# Nanobody against a Nonomuraea ASCH domain-containing protein: what the interface rewarded

The surface covered by the binder was a mix of greasy and acidic. Its helices supplied W11, I46, C49, W51 and M54, with E45, E55 and R52 among them. The neighbouring loops added D50, S59, E60, M61, P62 and E94. The target was an ASCH domain-containing protein from Nonomuraea, and the binder was a nanobody, a single antibody domain that grips mainly through three loops, CDR1 to CDR3. Residues of both proteins are numbered sequentially along the chains shown.

Target sequence: MLKAVTIWQPWSWAVAADLKPVENRTRATRHRGEIAIHAGKHWDEIGACDWRVMEAARSEMPLTADDPRFVFGAIIAVAELVDVTRDGPAPWAEPGQVHWLLAGVRPLADPVPCRGWQNVWDVPPDVEVVVRAQLDRKVRT

Starting binder sequence: DVQLVESGGGLVQPGGSLRLSCAASESISSFKVMAWYRQGPGEQRELVAVIASSGRTKYADSVKGRFTISRDNAKNMVYLLMSNLRPEDTAVYYCNRGGRPPWGQGTQVTVSS

Here is the predicted structure of the unmutated complex.
């Protein structure tokens, strides 16, 4: 069963682009290994003008939700949740939060529309099939 | 690191006005963005207003039409003019370079009758 976490844009874009290896949460999780990155429907204005996000996007202006790079309400990548700590790396780790360390990011060519839930949640089986079909197409030697 | 010092807060009645100031220890002319944030008691920090290096501005819906952000590059100052203040505007206000540490101590704004 594929697990997922919902992250608001533009933060989820930065994760999916393999630029933001830390997800800042108020709670820890026992889950490790494969985790789908679900982009929620909310646009986070704090993220839109965040200095790290703007540098990652190579933008001289605050980001806007109508930029085509931002997908909403969909699974946009699969990553590995490697560790959960309180001493995650700068610049992405926020002091006083729990840091979920992500690696091995595999963005989806065709984001898969899906409802999100709170915390770590189970991807519905019919959605998981579509996600995994894309990941199999990208695996090459 | 750029040091940021907020000032101009205080106690004001509903409908009143305040002008917040943010003094930077270095030139702000090259900063892509400067912003004001606020944090009420037991709340998460929220974005209030943004001013880009181009001079373009953006505001949270809750303050649009009441607050004005401006910058004076020659003085290394950023300002927030707050008008028609409401009790829900009560918070500690911070200016910052798009979330980049270090943060200043902030300035308290209290709107109460």
């Amino acid at each position: 069963m594929l697990k997922a976490v919902t992250i608001w844009q533009p933060w989820s874009w930065a994760v999916a682009a393999d630029l933001k290896p830390v997800e800042n949460r108020t709670r820890a999780t026992r889950h490790r290994g494969e985790i789908a990155i679900h982009a929620g429907k909310h646009w986070d204005e704090i993220g839109a003008c965040d200095w790290r996000v703007m540098e990652a996007a190579r933008s001289e202006m605050p980001l806007t939700a109508d930029d085509p790079r931002f997908v909403f309400g969909a699974i946009i990548a699969v990553a590995e949740l490697v560790d959960v700590t309180r001493d995650g790396p700068a610049p992405w780790a926020e002091p006083g939060q729990v840091h979920w360390l992500l690696a091995g990011v595999r963005p989806l060519a065709d984001p898969v529309p899906c409802r999100g839930w709170q915390n770590v949640w189970d991807v519905p089986p019919d959605v998981e099939v579509v996600v995994r079909a894309q990941l199999d197409r990208k695996v090459r030697t | 690191d750029v040091q940021l010092v907020e000032s101009g807060g205080g106690l004001v009645q509903p409908g009143g006005s305040l002008r917040l100031s943010c003094a930077a220890s270095e030139s702000i002319s090259s900063f892509k963005v400067m912003a004001w944030y606020r944090q009420g008691p037991g709340e998460q920090r929220e974005l209030v207003a943004v001013i880009a290096s181009s001079g373009r501005t953006k505001y949270a819906d809750s303050v649009k039409g009441r607050f004005t952000i401006s910058r004076d590059n020659a003085k290394n100052m950023v300002y927030l003019l707050m008008s028609n203040l409401r009790p829900e505007d009560t918070a500690v206000y911070y200016c910052n370079r798009g979330g980049r540490p270090p943060w200043g101590q902030g300035t308290q704004v209290t709107v109460s009758s």

Structures and outcomes alike were computed: a structure prediction model scored each interface, and nothing was measured.

In the starting model, binder K32 (CDR1) paired its charge with target E60, its side chain hydrogen-bonded to the backbone of S59, and it also lay against M54. Binder V33 touched M54, while V50 (CDR2) and framework L47 met C49. Binder A52 and R56 (CDR2) rested on M61, and K58 formed a salt bridge with E45. In CDR3, the backbones of binder G98 and target W51 were hydrogen-bonded, and R100 lay on W51 and formed a salt bridge with E55.

Each mutant below was compared with the parent sequence, meaning the best design up to that point.

## 1. R to M at position 97

R to M at position 97, in CDR3, was predicted to leave the binder a stronger binder, and it was carried forward. The residue itself explained little, since both R97 and M97 made only marginal contact with target W51. The one recorded gain was elsewhere: binder K32 picked up a salt bridge with target E55, which may have contributed.

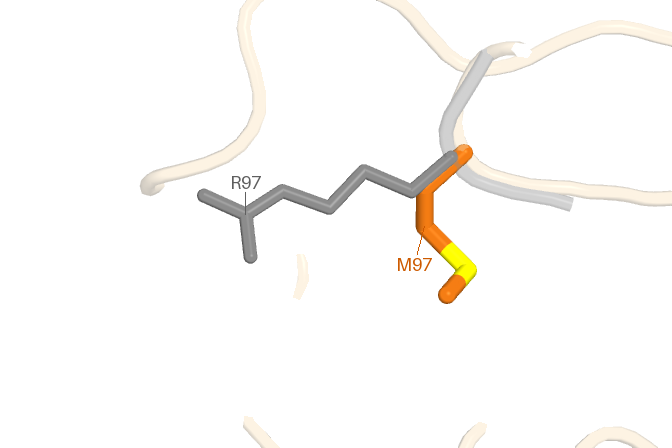
R to M at position 97, old side chain gray and new one orange; target residues are colored blue in these close-ups, but none was close enough to be drawn here. Throughout, dashed lines are the polar contacts of just the one model drawn; the text goes by what most predictions agree on, which may be fewer bonds.

## 2. V to Y at position 50

For this binder, V to Y at position 50 was predicted to help binding by a large margin, and it joined the parent sequence. This CDR2 residue had touched target C49 as valine; as tyrosine it reached P62 instead, and binder V33 moved from M54 to C49. The K32 salt bridge with E55 was lost, so the gain did not depend on it. A likely reason is that a large aromatic ring covered more of this greasy patch than valine could.

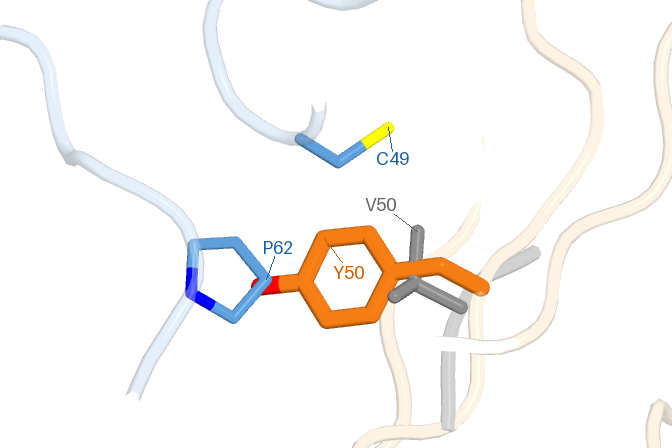
V to Y at position 50, with target residues C49 and P62.

## 3. G to E at position 98

The predicted effect on binding of G to E at position 98 was strongly unfavorable, and the change was dropped. G98, in CDR3, offered only its backbone, hydrogen-bonded to that of target W51. E98 kept that bond and added contacts with W51 and M54, but binder K32 lost its contact with M54 and its hydrogen bond to S59, and L47 came away from C49. The added bulk probably disturbed the neighbouring contacts.

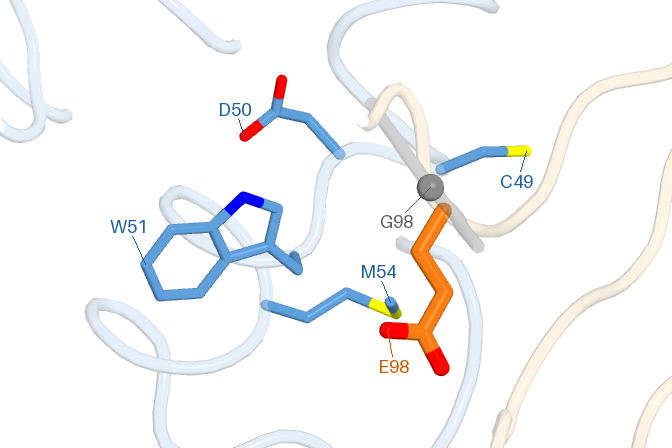
G to E at position 98, with target residues C49, D50, W51 and M54.

## 4. R to I at position 56

Against the parent sequence, the R to I mutant at position 56 roughly tied on predicted affinity and was not adopted. Both R56 and I56, in CDR2, lay against target M61, and binder K58 gained some contact with E45. Arginine's charge had no acidic partner here, which may be why losing it cost nothing noticeable.

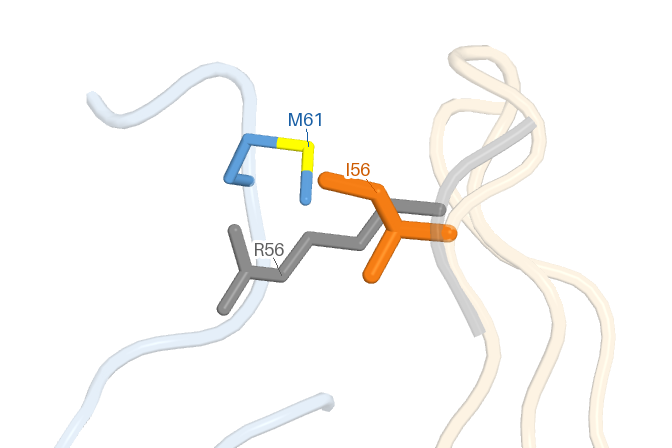
R to I at position 56, with target residue M61.

## 5. S to Q at position 54

S to Q at position 54 was predicted to leave the binder about as good as before, so the parent sequence stood. This CDR2 serine had only grazed target M61, and the longer glutamine made fuller contact. Glutamine is polar and methionine is not, so the extra touching may have been worth little.

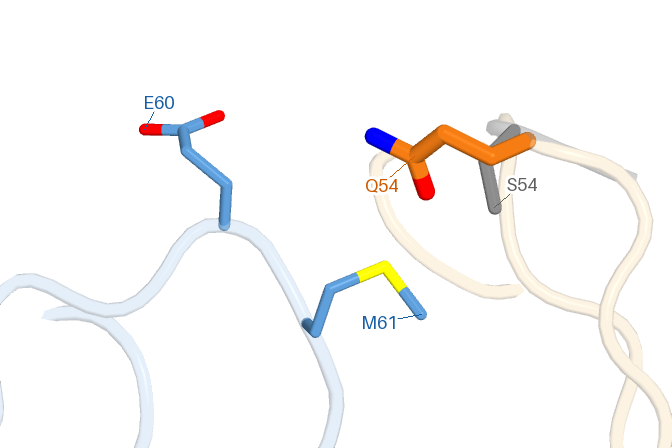
S to Q at position 54, with target residues E60 and M61.

## 6. R to K at position 56 and G to N at position 99

For this binder, R to K at position 56 together with G to N at position 99 was predicted to help binding, and both changes were kept. Position 56 (CDR2) stayed against target M61. In CDR3, G99 had made only slight contact with W51, whereas N99 touched I46 and D50 and hydrogen-bonded to D50. Binder Y50 also regained C49. The polar asparagine suits an acidic partner, but the two changes came together and their shares cannot be separated.

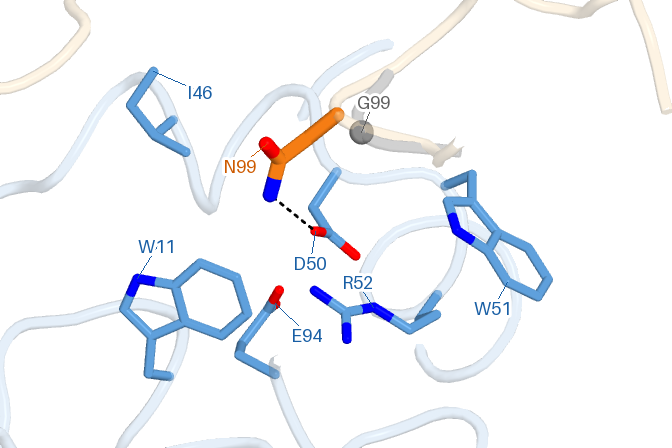
G to N at position 99, with target residues W11, I46, D50, W51, R52 and E94.

## 7. Y to G at position 50 and N to K at position 99

The predicted effect on binding of Y to G at position 50 with N to K at position 99 was strongly unfavorable, and neither change was kept. Y50 had covered target C49 and P62, and N99 had held I46 and D50. The model could not place either replacement reliably, so contacts for them cannot be described. Glycine has no side chain to replace the tyrosine ring, but the loss cannot be assigned to one change alone.

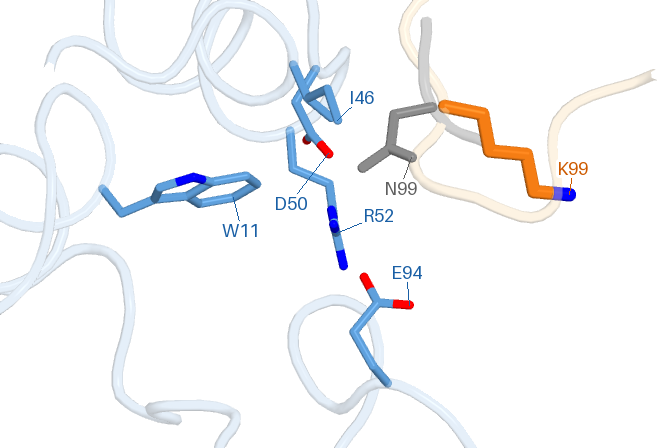
N to K at position 99, with target residues W11, I46, D50, R52 and E94.

## 8. R to I at position 100

Against the parent sequence, the R to I mutant at position 100 lost on predicted affinity and was set aside. Both R100 and I100, in CDR3, lay on target W51, though binder V33 lost its contact with P62. Isoleucine carries no positive charge, which may matter on a surface with acidic residues such as E55 nearby.

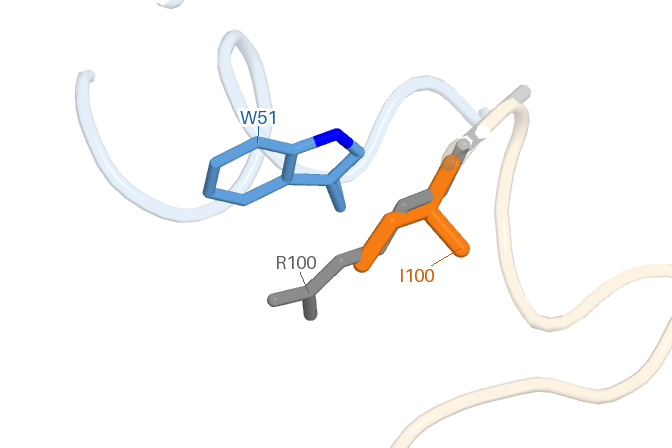
R to I at position 100, with target residue W51.

## 9. N to I at position 99

N to I at position 99 was predicted to leave the binder a far weaker binder, and asparagine stayed. This was a single change, so the loss belonged to position 99. N99 had touched target I46 and D50 and hydrogen-bonded to D50; the model gave no dependable placement for I99. Isoleucine's side chain cannot hydrogen-bond, which probably left D50 unsatisfied.

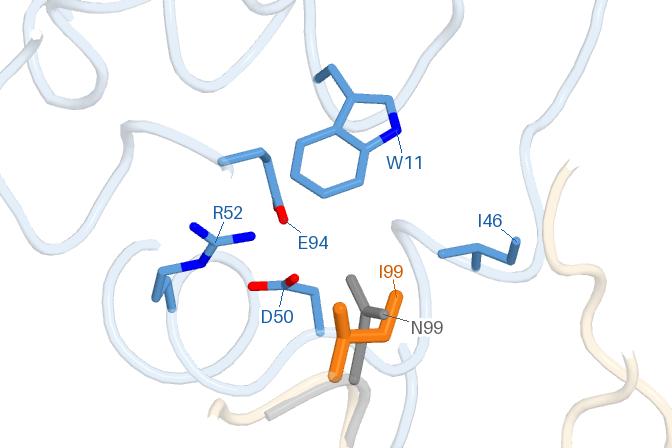
N to I at position 99, with target residues W11, I46, D50, R52 and E94.

## 10. R to F at position 100

For this binder, R to F at position 100 was predicted to hinder binding, and the parent sequence was unchanged. F100 still lay on target W51, as R100 had. Even an aromatic ring against tryptophan did not make up for the arginine, consistent with a role for its positive charge.

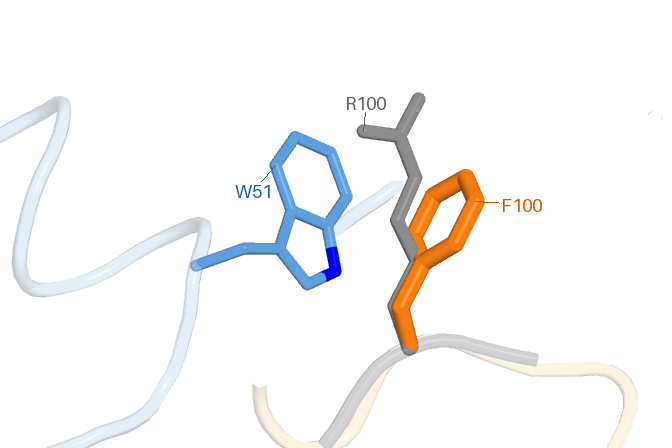
R to F at position 100, with target residue W51.

## 11. K to N at position 32 and N to F at position 99

The predicted effect on binding of K to N at position 32 with N to F at position 99 was strongly unfavorable, and both were dropped. In CDR1, K32 had a salt bridge with target E60, a side-chain hydrogen bond to the backbone of S59 and contact with M54. N32 kept contact with E60 and hydrogen-bonded to its backbone, but asparagine has no charge to pair with the glutamate. In CDR3, F99 kept I46 and lost D50. Binder K56 also came off M61. Either change could have done the damage.

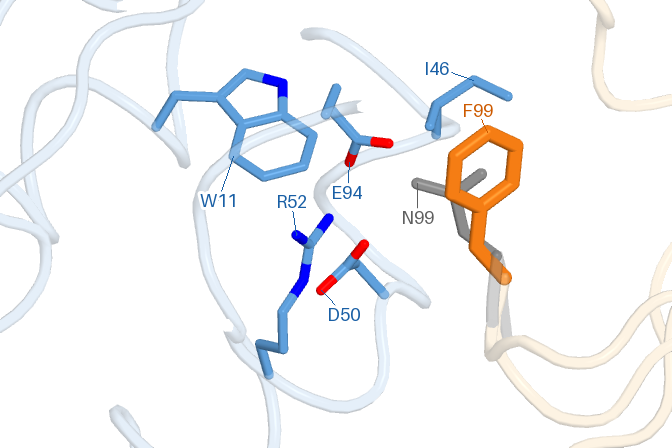
N to F at position 99, with target residues W11, I46, D50, R52 and E94.

## 12. G to N at position 98

Against the parent sequence, the G to N mutant at position 98 lost heavily on predicted affinity and went no further. N98 kept the backbone hydrogen bond with target W51 and added side-chain contact with it. Meanwhile binder K32 lost M54 and its bond to S59, and V33 lost C49. Again, a side chain here probably crowded its surroundings.

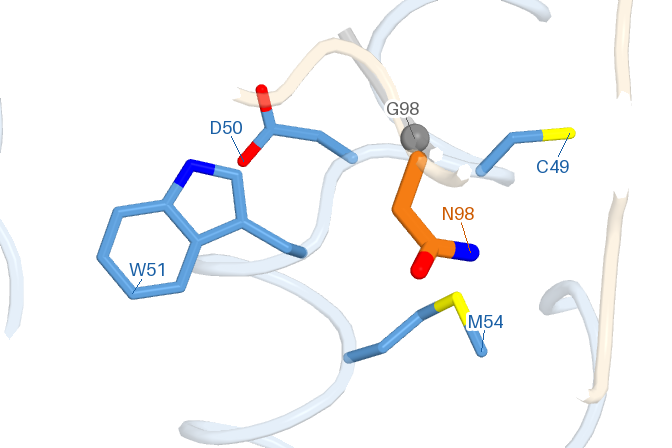
G to N at position 98, with target residues C49, D50, W51 and M54.

## 13. G to L at position 98

G to L at position 98 was predicted to leave the binder a far weaker binder, and glycine remained. L98 touched target C49, W51 and M54 and kept the backbone bond, yet binder K32 and V33 lost the same contacts as in the asparagine mutant. Greasy contact apparently did not offset the added size.

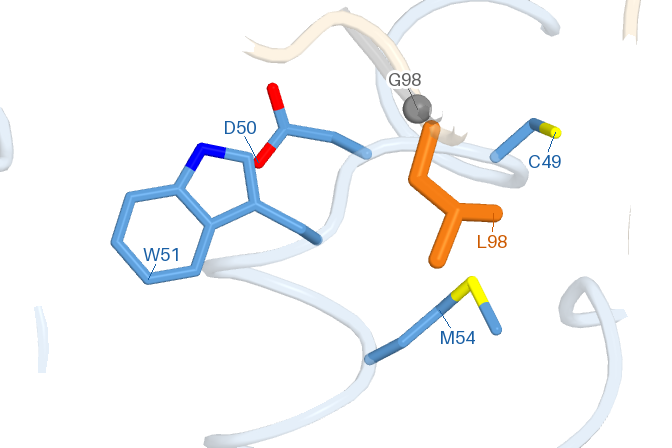
G to L at position 98, with target residues C49, D50, W51 and M54.

## 14. G to R at position 98

For this binder, G to R at position 98 was predicted to hinder binding severely, and it was rejected. R98 reached target W51 and M54 with the backbone bond intact, but binder K32 again lost M54 and S59, and Y50 lost C49. A positive charge fared no better than a negative one, which points to bulk as the problem.

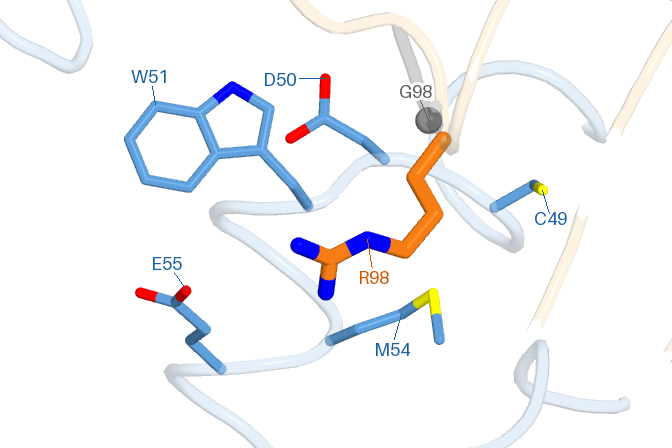
G to R at position 98, with target residues C49, D50, W51, M54 and E55.

## 15. R to T at position 100

The predicted effect on binding of R to T at position 100 was strongly unfavorable, and arginine was retained. T100 hardly reached target W51, which R100 had covered. Threonine is both short and uncharged, so it probably gave up reach as well as charge.

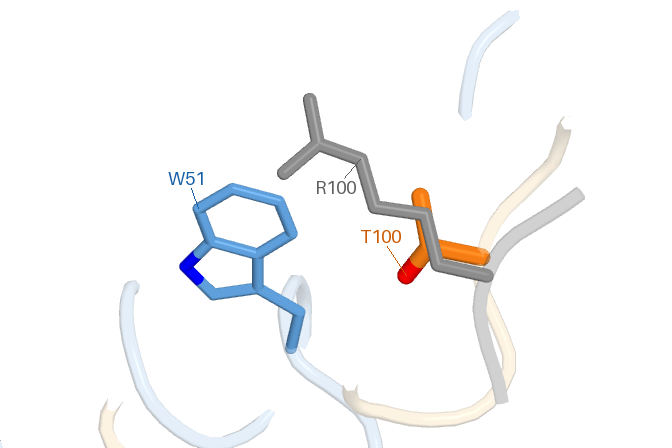
R to T at position 100, with target residue W51.

## 16. G to S at position 98

Against the parent sequence, the G to S mutant at position 98 lost on predicted affinity, though less severely than the bulkier replacements there, and was not kept. S98 held the backbone bond and touched target W51, but binder K32 lost M54 and S59, and N99 lost I46. Even a small side chain seemed to be too much.

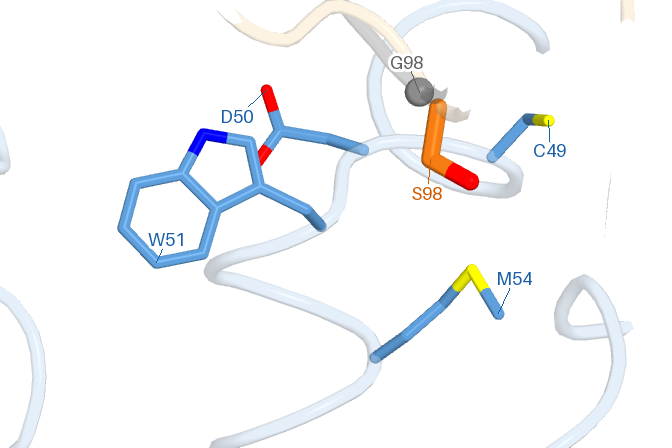
G to S at position 98, with target residues C49, D50, W51 and M54.

## The final design

The best design was the one reached at mutant 6, carrying M97, Y50, K56 and N99. It was predicted to bind far better than the start, with a confidently modelled interface.

Final binder sequence: DVQLVESGGGLVQPGGSLRLSCAASESISSFKVMAWYRQGPGEQRELVAYIASSGKTKYADSVKGRFTISRDNAKNMVYLLMSNLRPEDTAVYYCNMGNRPPWGQGTQVTVSS

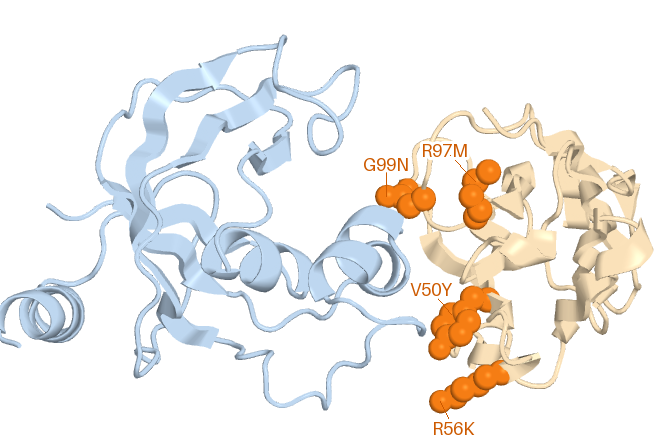
The whole final complex, target pale blue and binder pale orange, with the side chains that differ from the start shown as orange spheres.

## What this target wants from a binder

The predictions favored glycine at position 98. All five replacements, whether acidic, polar, greasy or basic, scored worse despite keeping the backbone bond to target W51, and all disturbed K32.

At position 99, they favored asparagine, which can both touch I46 and hydrogen-bond to D50. Isoleucine alone was far worse; lysine and phenylalanine also appeared in poor mutants, but alongside other changes.

At position 100, they favored a long, positively charged side chain over W51. Isoleucine and phenylalanine kept that contact and still lost, and threonine lost more.

At position 50, a large aromatic residue over C49 and P62 was strongly preferred to valine. Glycine was tried only in a paired change, so its own cost is unknown.

K32 is worth keeping for its charge pairing with E60, though its replacement was never tested alone. Positions 54 and 56, near M61, looked tolerant: glutamine at 54 and isoleucine at 56 changed little. Effort is better spent on the CDR3 contacts and on position 50, avoiding bulk at 98 and the loss of polar or charged groups at 99 and 100.